Ranked variants of an antibody Fv against PilT

A proline flanked by leucine and tyrosine marks this site on the bacterial twitching motility protein PilT. It sits in a loop between helices that carry both greasy and charged side chains.

Target sequence: MRVLLDTHTFLWWISNDTRLSSRALEVISNGNNELLLSAASGWEIAIKVRLGRLQLPYEPERFIPEQLVINAIQSLPIKISHALHTYSLPIYHRDPFDRIIIAQAQLEGLPILTSDPQIAKYKVEIIW

Starting Fv: VH: EVQLVQSGAEVKKPGESLKISCKGSGYTFTQYYIGWVRQMPGKGLEWMGIIFAFSSHTRYSPSFQGQVTISADKSISTAYLQWSSLKASDTAMYYCARTRWLVFIGLIFDYWGQGTLVTVSS VL: QSVLTQPPSVSGAPGQRVTISCTGSSSNIAMGASVHWYQQLPGTAPKLLIYGNNKRPSGVPDRFSGSKSGTSASLAITGLQSEDEADYYCQSYDNKNYIQVFGGGTKLTVL

A model of the two together, with the target as the first chain:
């Protein structure tokens, strides 16, 4: 299946964090699944590194692409239709990166691999 | 038991090359970084750089960029620190340390090798 | 000159409390980077003592504690013992060059 990772799920996976559920580990570890990371997650990561809220082993422009290759994760670019679709989303929270990820999941027919209760409020399929 | 075992002390002359080693055991070598730290005689700790054992991707402190080469051979769980031409100012204790990345906390050096003393004298 | 500033030395009597400061800047501690502490006993390799400002690894006694506020972090040692005589180093991330930095070190003497 094709699955969209939220930013925290991606970071927990690449850092071997124990907060991943057994279902999330099964999905990510299955070589038959196509894992996707939104360009919105890349932007969020860059902002957090710049602000000191996230510390990567080295520059995000080198580290994140390396992790995508190592973990066989494909990038999902943002189309203008994805960005405009956020207008139609209910306002359960204000995180613009989450809202773009949710819009992409709805338009592309993707489940989201996330434990975030805010994302679970939207009309998207959640895996966890 | 996590262990980092470094190669033995070295006595060298200026201009000579040197490669010292750090062998990790008791853990999955390719899941961690190895950092290198210099301690000049009577001085403090200086971070030199890191290598990710899986990919051999490296990051150097600006002070050491171009001065040393950090490398790894994951087939034998070993990291290396190498000079092409030693200087007397390279006389120091050199530590390797297993470096763990914890999301939102940063990089920590959780296990250290015993150190390799390098003496460079004319 | 180190990016993180520590006093060169501190001293205390057995049973007393001492603190060791680590002062950084807006490119490291003040921007929110965590601070980690290492103990180096004479003639030995450093050992991780405190990480993530205030977390103790397994095997580190609870008389060692850490805190962080503003531009500064602090290591506190209570119930001071002769085996605590060592050099202590703080370490943090510096976002100016995306590097790890150590403080200059503090020699603790037990009187």
């Amino acid at each position: 299946m094709r699955v969209l990772l939220d930013t925290h799920t991606f970071l927990w996976w690449i850092s071997n964090d124990t907060r991943l559920s057994s279902r999330a580990l099964e999905v990510i570890s299955n070589g038959n699944n196509e894992l996707l990371l939104s360009a919105a997650s890349g932007w969020e990561i860059a902002i957090k590194v710049r602000l000191g809220r996230l510390q990567l082993p080295y520059e995000p422009e080198r580290f994140i692409p390396e992790q995508l290759v190592i973990n066989a994760i494909q990038s999902l670019p943002i189309k203008i239709s994805h960005a405009l679709h956020t207008y139609s989303l209910p306002i359960y929270h204000r995180d613009p990166f989450d809202r773009i990820i949710i819009a992409q999941a709805q338009l592309e027919g993707l489940p989201i691999l996330t434990s975030d209760p805010q994302i679970a409020k939207y009309k998207v399929e959640i895996i966890w | 038991e996590v262990q980092l075992v470094q190669s033995g002390a070295e006595v060298k002359k200026p201009g000579e090359s040197l490669k010292i080693s750090c062998k990790g055991s008791g853990y999955t070598f390719t899941q961690y970084y190895i950092g290198w730290v210099r301690q000049m005689p009577g001085k403090g700790l200086e971070w030199m750089g890191i290598i990710f054992a899986f990919s051999s991707h490296t990051r150097y402190s600006p002070s050491f960029q171009g001065q040393v080469t950090i490398s790894a051979d994951k087939s034998i769980s070993t990291a290396y620190l190498q000079w092409s031409s030693l200087k007397a100012s390279d006389t120091a204790m050199y530590y390797c340390a297993r470096t763990r990345w914890l999301v939102f906390i940063g990089l920590i050096f959780d296990y250290w090798g015993q150190g390799t003393l390098v003496t460079v004298s004319s | 000159q180190s990016v993180l500033t520590q006093p060169p030395s501190v001293s205390g009597a057995p049973g007393q409390r001492v603190t060791i400061s680590c002062t950084g800047s807006s490119s490291n501690i003040a921007m929110g980077a965590s601070v980690h502490w290492y103990q180096q006993l004479p003639g030995t390799a450093p050992k991780l003592l405190i990480y993530g400002n205030n977390k103790r690894p397994s095997g580190v006694p609870d008389r060692f504690s850490g805190s962080k506020s503003g531009t500064s972090a602090s290591l506190a040692i209570t119930g001071l013992q002769s085996e605590d005589e060592a050099d202590y180093y703080c370490q943090s991330y510096d976002n100016k060059n995306y590097i790890q930095v150590f403080g200059g070190g503090t020699k603790l003497t037990v009187l």

Every structure and binding verdict here came from computation, with no experiment behind it. Numbering is sequential along each chain, and binder residues are marked VH or VL. Each candidate was built on, and compared with, the best design so far.

Candidate 1 swapped VL Tyr98 to Phe in CDR-L3, where the tyrosine lay against target Glu59. Carrying this swap, the binder was predicted to attach more firmly, and it was kept. The ring now covered target Val49, Tyr58, Glu59 and Pro60, and VL Tyr93 gained a hydrogen bond to the backbone of target Leu56. Losing the hydroxyl probably let the ring settle into this largely nonpolar patch.

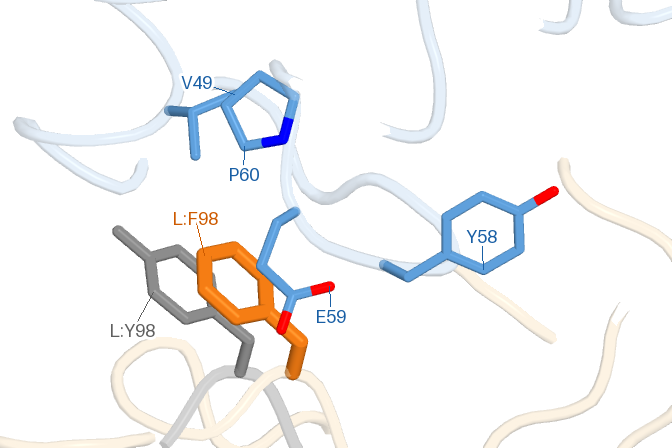
VL Tyr98 to Phe (old side chain gray, new orange) beside target Val49, Tyr58, Glu59 and Pro60 (blue). These views use one predicted model apiece and draw its polar contacts as dashes; a bond that most other predictions lack is treated as absent in the text.

Candidate 2 paired VH Phe52 to Tyr, beside target Ile70, with VL Phe98 to Trp, on the patch just described. The pair appeared beneficial to predicted binding and was carried forward. Both rings kept their partners, VH Gln31 reached target Asn16, and VH Ser55 met target Ile70, although the VL Tyr93 hydrogen bond was lost. The larger indole may have covered its patch better, but neither swap was tested alone.

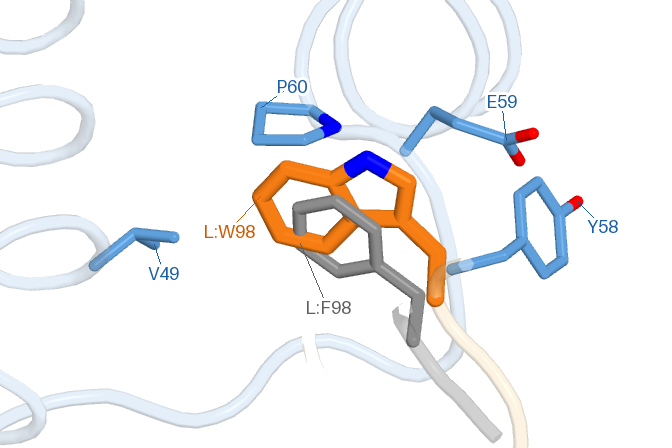
VL Phe98 to Trp beside target Val49, Tyr58, Glu59 and Pro60.

Candidate 3 swapped VH Trp101 to Lys in CDR-H3. The tryptophan nestled among target Ile14, Ser15, Leu56, Pro57 and Phe63 and hydrogen-bonded to the Gln55 backbone. Following the swap, predicted binding was greatly reduced, so Trp stayed. No reliable pose emerged, but a slender, charged chain would plausibly suit this greasy pocket poorly.

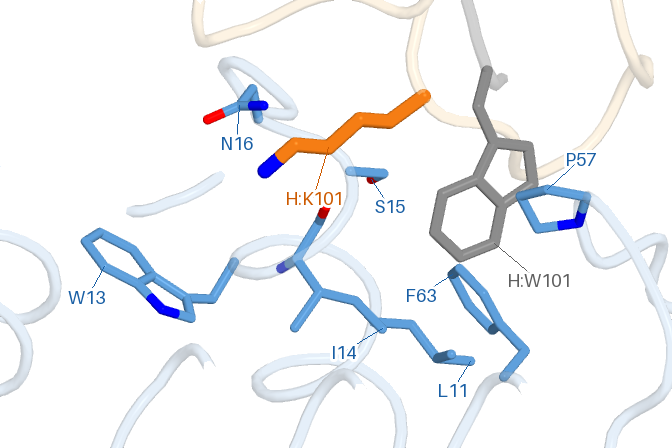
VH Trp101 to Lys, overlaid on the earlier pose, near target Ile14, Ser15, Pro57 and Phe63.

Candidate 4 combined VH Leu107 to Ile with VL Ala33 to Val. The leucine rested on target Pro57, while the alanine grazed Gln55. With both swaps, the binder was expected to hold less firmly, and they were dropped. Neither new side chain made more than glancing contact, and VH Val103 lost its backbone hydrogen bond with target Gln55. Branching close to the backbone at either position may have displaced CDR-H3.

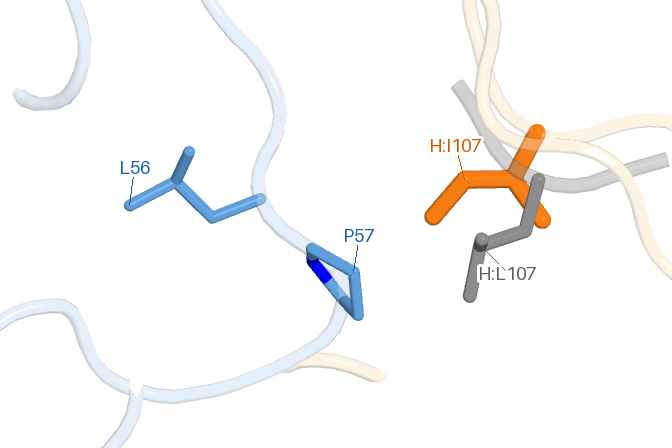
VH Leu107 to Ile beside target Leu56 and Pro57.

Candidate 5 swapped VL Gly32 to Asn in CDR-L1, where the glycine skimmed target Gly52 and Gln55. This appeared detrimental to modelled binding, so Gly stayed. Asn added only a brush with target Leu51, and contacts elsewhere were both gained and lost, leaving no clear explanation.

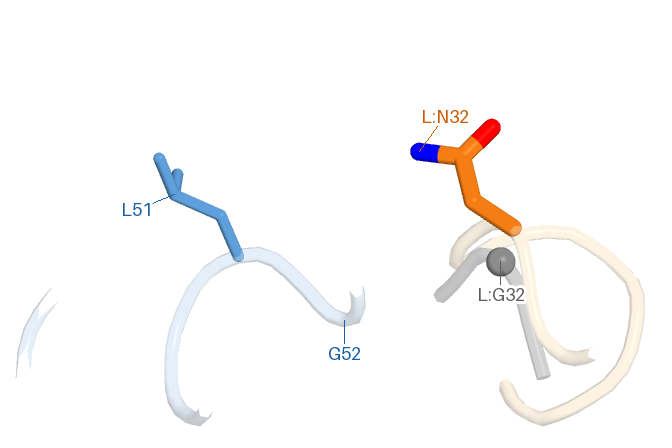
VL Gly32 to Asn beside target Leu51 and Gly52.

Candidate 6 combined VH His57 to Ala with VH Trp101 to Ile. The histidine lay on target Glu66 and Ile70, and the tryptophan filled its pocket. Afterward, computed binding was sharply reduced, and neither was kept. Ala hardly reached the target, while Ile retained only target Pro57. Lost packing was the likely cost, though the blame could not be divided.

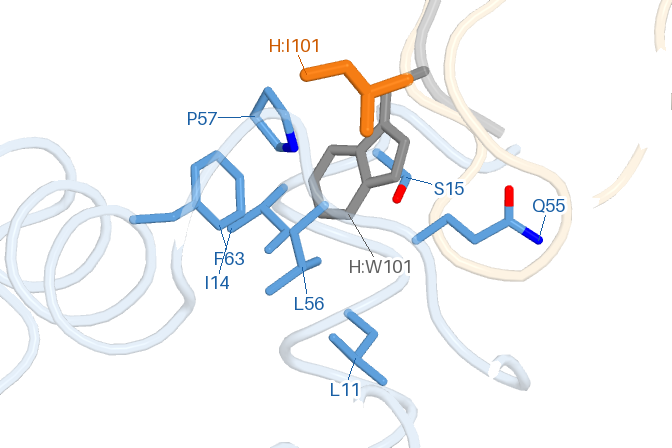
VH Trp101 to Ile near target Ile14, Gln55, Pro57 and Phe63.

Candidate 7 swapped VH Val103 to Pro in CDR-H3. The valine touched target Leu11 and Leu54, and its backbone hydrogen-bonded with that of Gln55. Carrying proline, the binder was predicted to grip more firmly, making this the best design so far. The hydrogen bond survived while side-chain contact moved to target Ser15. Proline restricts its backbone, so it may have steadied the loop in its bound shape.

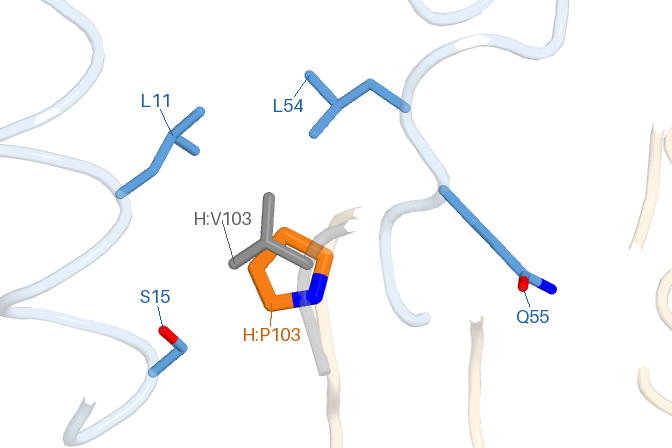
VH Val103 to Pro near target Leu11, Ser15, Leu54 and Gln55.

Candidate 8 swapped VH Phe54 to Tyr in CDR-H2, where the ring leaned on target Ile70. This appeared inconsequential for predicted binding, and Phe stayed. Tyr made the same contact, suggesting that the hydroxyl neither found a partner nor got in the way.

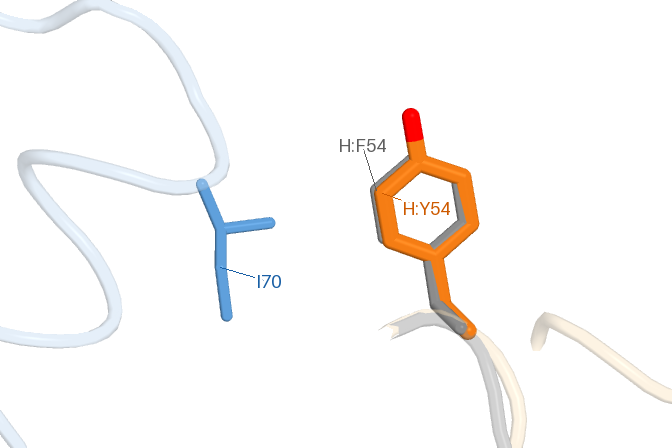
VH Phe54 to Tyr beside target Ile70.

Candidate 9 paired VH Thr58 to Tyr with VH Pro103 to Glu. The threonine's backbone hydrogen-bonded to target Arg62, and the proline engaged Ser15 and Gln55. Following these swaps, modelled binding fell steeply, and both were discarded. The complex could not be placed with confidence. Glu may have loosened the loop and brought charge near target leucines, but the bulky Tyr could also have been responsible.

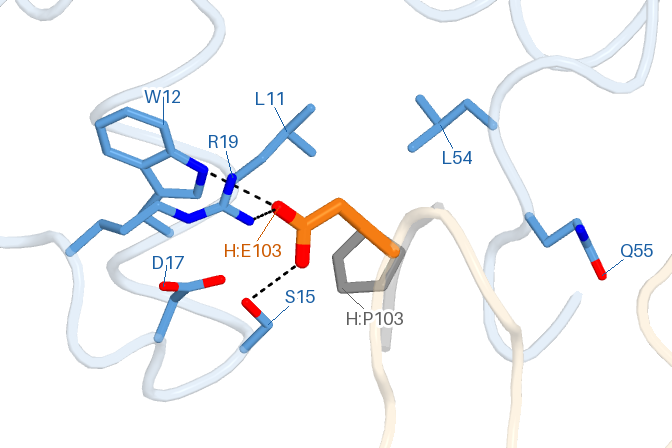
VH Pro103 to Glu near target Leu11, Ser15, Leu54 and Gln55.

Candidate 10 swapped VH Ile50 to Tyr in CDR-H2, where the isoleucine just reached target Pro57 and Tyr58. With tyrosine, the binder was expected to attach far less firmly, so Ile stayed. Tyr pressed on target Pro57 and hydrogen-bonded to its backbone, but VH Ser55 and His57 lost their packing on the helix bearing target Glu66 and Ile70. The larger ring probably levered CDR-H2 away.

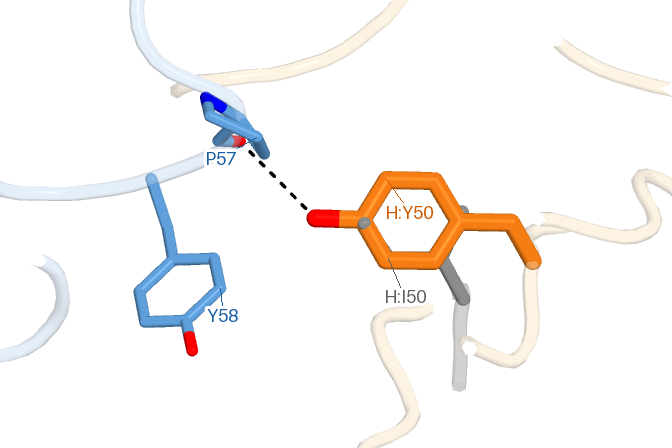
VH Ile50 to Tyr beside target Pro57 and Tyr58.

Candidate 11 swapped VH Trp101 to Lys, now with VH Pro103 nearby. The indole still lay between target Ile14, Pro57 and Phe63. The swap appeared severely detrimental to predicted binding and was dropped. Again there was no trustworthy pose, so the proline apparently could not compensate for losing the indole.

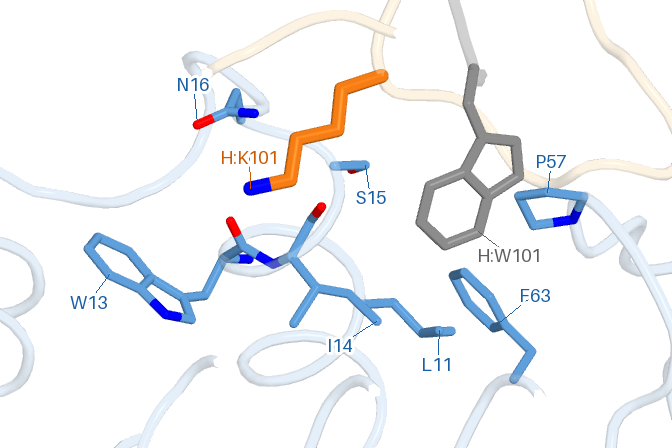
VH Trp101 to Lys, overlaid on the earlier pose, near target Ile14, Pro57 and Phe63.

Candidate 12 combined VH Ile50 to Val, at the fringe of target Pro57 and Tyr58, with VH Thr58 to Glu, where the backbone bonded to target Arg62. Following the pair, computed binding was reduced, and neither was kept. Val had no consistent target contact, and Glu kept the backbone bond without adding a salt bridge. A small cavity or an unpaired charge might explain the loss.

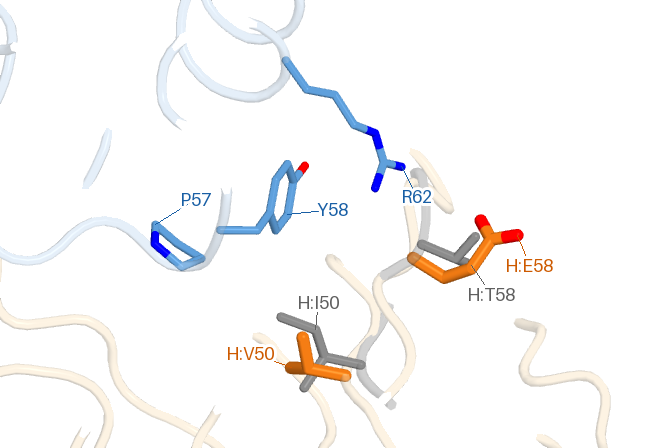
VH Ile50 to Val and VH Thr58 to Glu near target Pro57, Tyr58 and Arg62.

Candidate 13 swapped VH Gly106 to Ser in CDR-H3, where the glycine grazed target Gln55. Carrying serine, the binder was predicted to hold much less firmly, so Gly stayed. Ser pressed against target Gln55 and some contacts formed elsewhere, but VH Ser55 and His57 lost their helix packing, as in candidate 10. Even a small side chain here may have tilted the Fv.

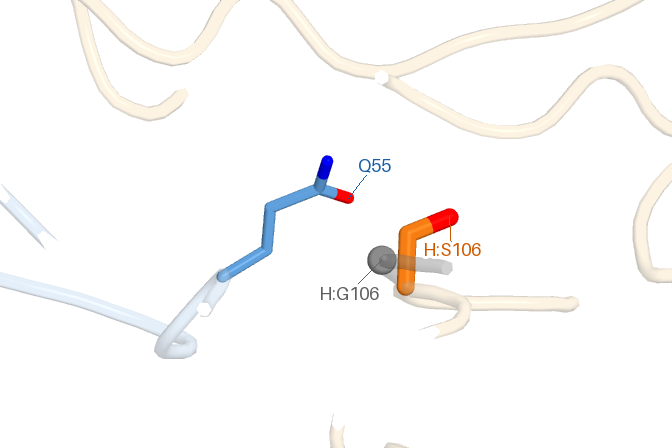
VH Gly106 to Ser beside target Gln55.

Candidate 14 swapped VH Trp101 to Tyr in the pocket lined by target Ile14, Leu56, Pro57 and Phe63. This appeared detrimental to modelled binding, and Trp remained. Tyr preserved most contacts, including the hydrogen bond to the target Gln55 backbone, but missed Ile14. A smaller aromatic seemingly did part of the job, which would explain a milder loss than with Lys.

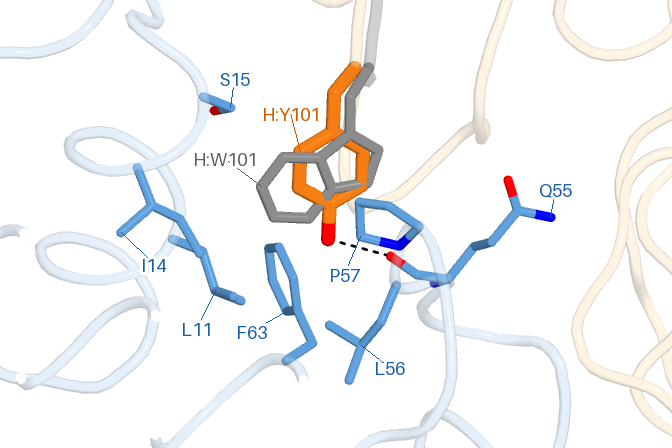
VH Trp101 to Tyr near target Ile14, Gln55, Pro57 and Phe63.

Candidate 15 swapped VH Arg59 to Asp in CDR-H2. The arginine lay on target Tyr58 and formed a salt bridge with Glu59, but sat near the like-charged Arg62. Following the swap, predicted binding was essentially unaltered, and Arg stayed. Asp paired with target Arg62 while sitting near Glu59, apparently trading one repulsion for another. VH Leu107 and VL Gln100 also gained hydrogen bonds to target Gln55.

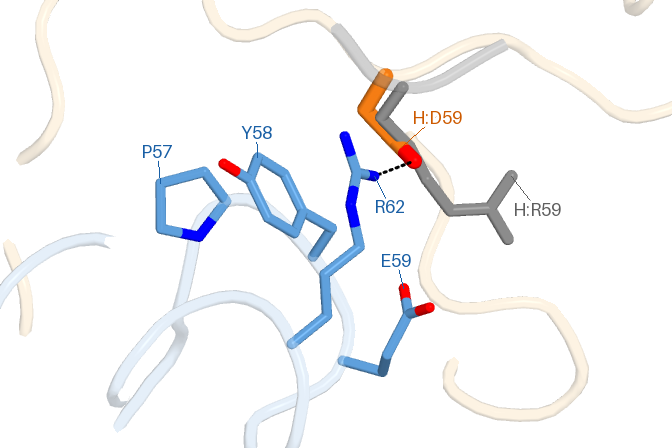
VH Arg59 to Asp near target Tyr58, Glu59 and Arg62.

Candidate 16 swapped VL Asn95 to Leu in CDR-L3, where the asparagine brushed target Arg50. With leucine, the binder was expected to attach less firmly, so Asn stayed. Leu only skimmed target Val49 and Gly52, perhaps leaving a greasy side chain exposed for little return.

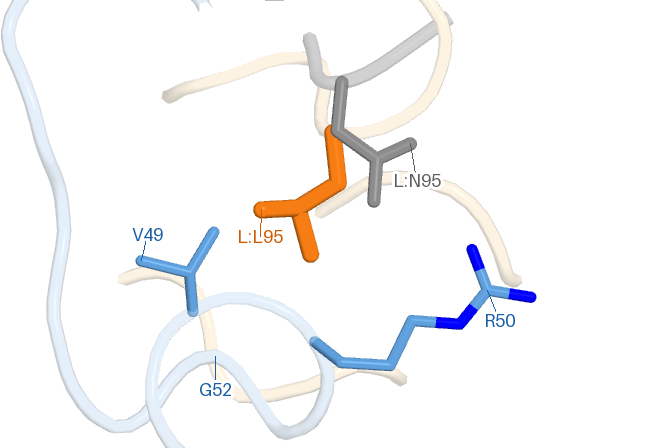
VL Asn95 to Leu near target Val49, Arg50 and Gly52.

Candidate 17 swapped VH Arg59 to Ser, replacing the arginine that lay by target Tyr58, Glu59 and Arg62. This appeared beneficial to predicted binding and was kept. Ser still touched target Tyr58, and the hydrogen bonds to Gln55 seen with Asp formed again. Since Asp had brought no net gain, serine's advantage probably included having no charge for either neighbor to repel.

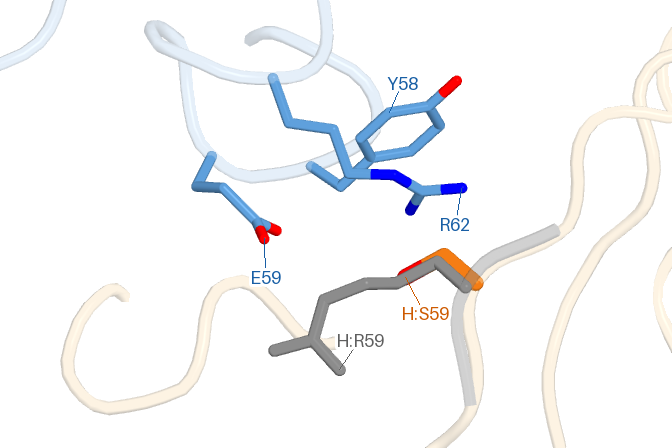
VH Arg59 to Ser near target Tyr58, Glu59 and Arg62.

Candidate 17 was the best overall, with a confidently modelled interface and far better predicted binding than the start. It carried VH Phe52 to Tyr, VH Arg59 to Ser, VH Val103 to Pro and VL Tyr98 to Trp.

Final Fv: VH: EVQLVQSGAEVKKPGESLKISCKGSGYTFTQYYIGWVRQMPGKGLEWMGIIYAFSSHTSYSPSFQGQVTISADKSISTAYLQWSSLKASDTAMYYCARTRWLPFIGLIFDYWGQGTLVTVSS VL: QSVLTQPPSVSGAPGQRVTISCTGSSSNIAMGASVHWYQQLPGTAPKLLIYGNNKRPSGVPDRFSGSKSGTSASLAITGLQSEDEADYYCQSYDNKNWIQVFGGGTKLTVL

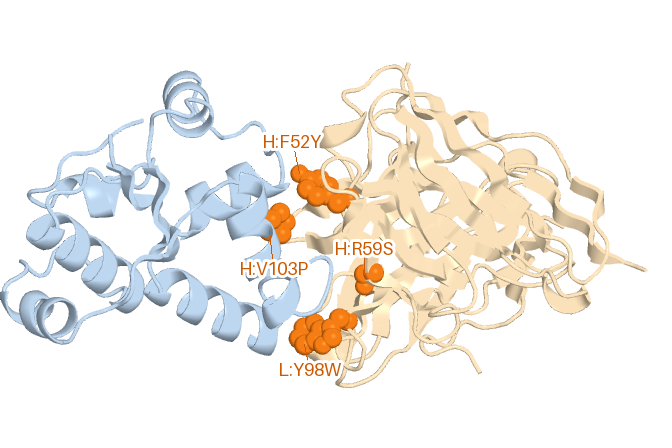
The final complex, with the target pale blue, the binder pale orange and side chains differing from the start as orange spheres.

The predictions favored large aromatics on either side of the target loop: VH Trp101 in the pocket by target Ile14, Pro57 and Phe63, and Phe or Trp at VL 98 against target Val49 and Pro60. They favored proline at VH 103 and a small, neutral residue at VH 59, between opposite target charges. In the best model, target Gln55 was a hub for hydrogen bonds, VH Phe104 covered target His8 and Leu54, and CDR-H2 rested on target Ile70, where Phe and Tyr served equally at VH 54.

The predictions argued against a smaller or charged residue at VH 101, bulk at VH 50, leucine at VL 95, and replacing the glycines at VH 106 and VL 32. They also disfavored new contacts on the target loop that came at the cost of CDR-H2's hold on the neighboring helix.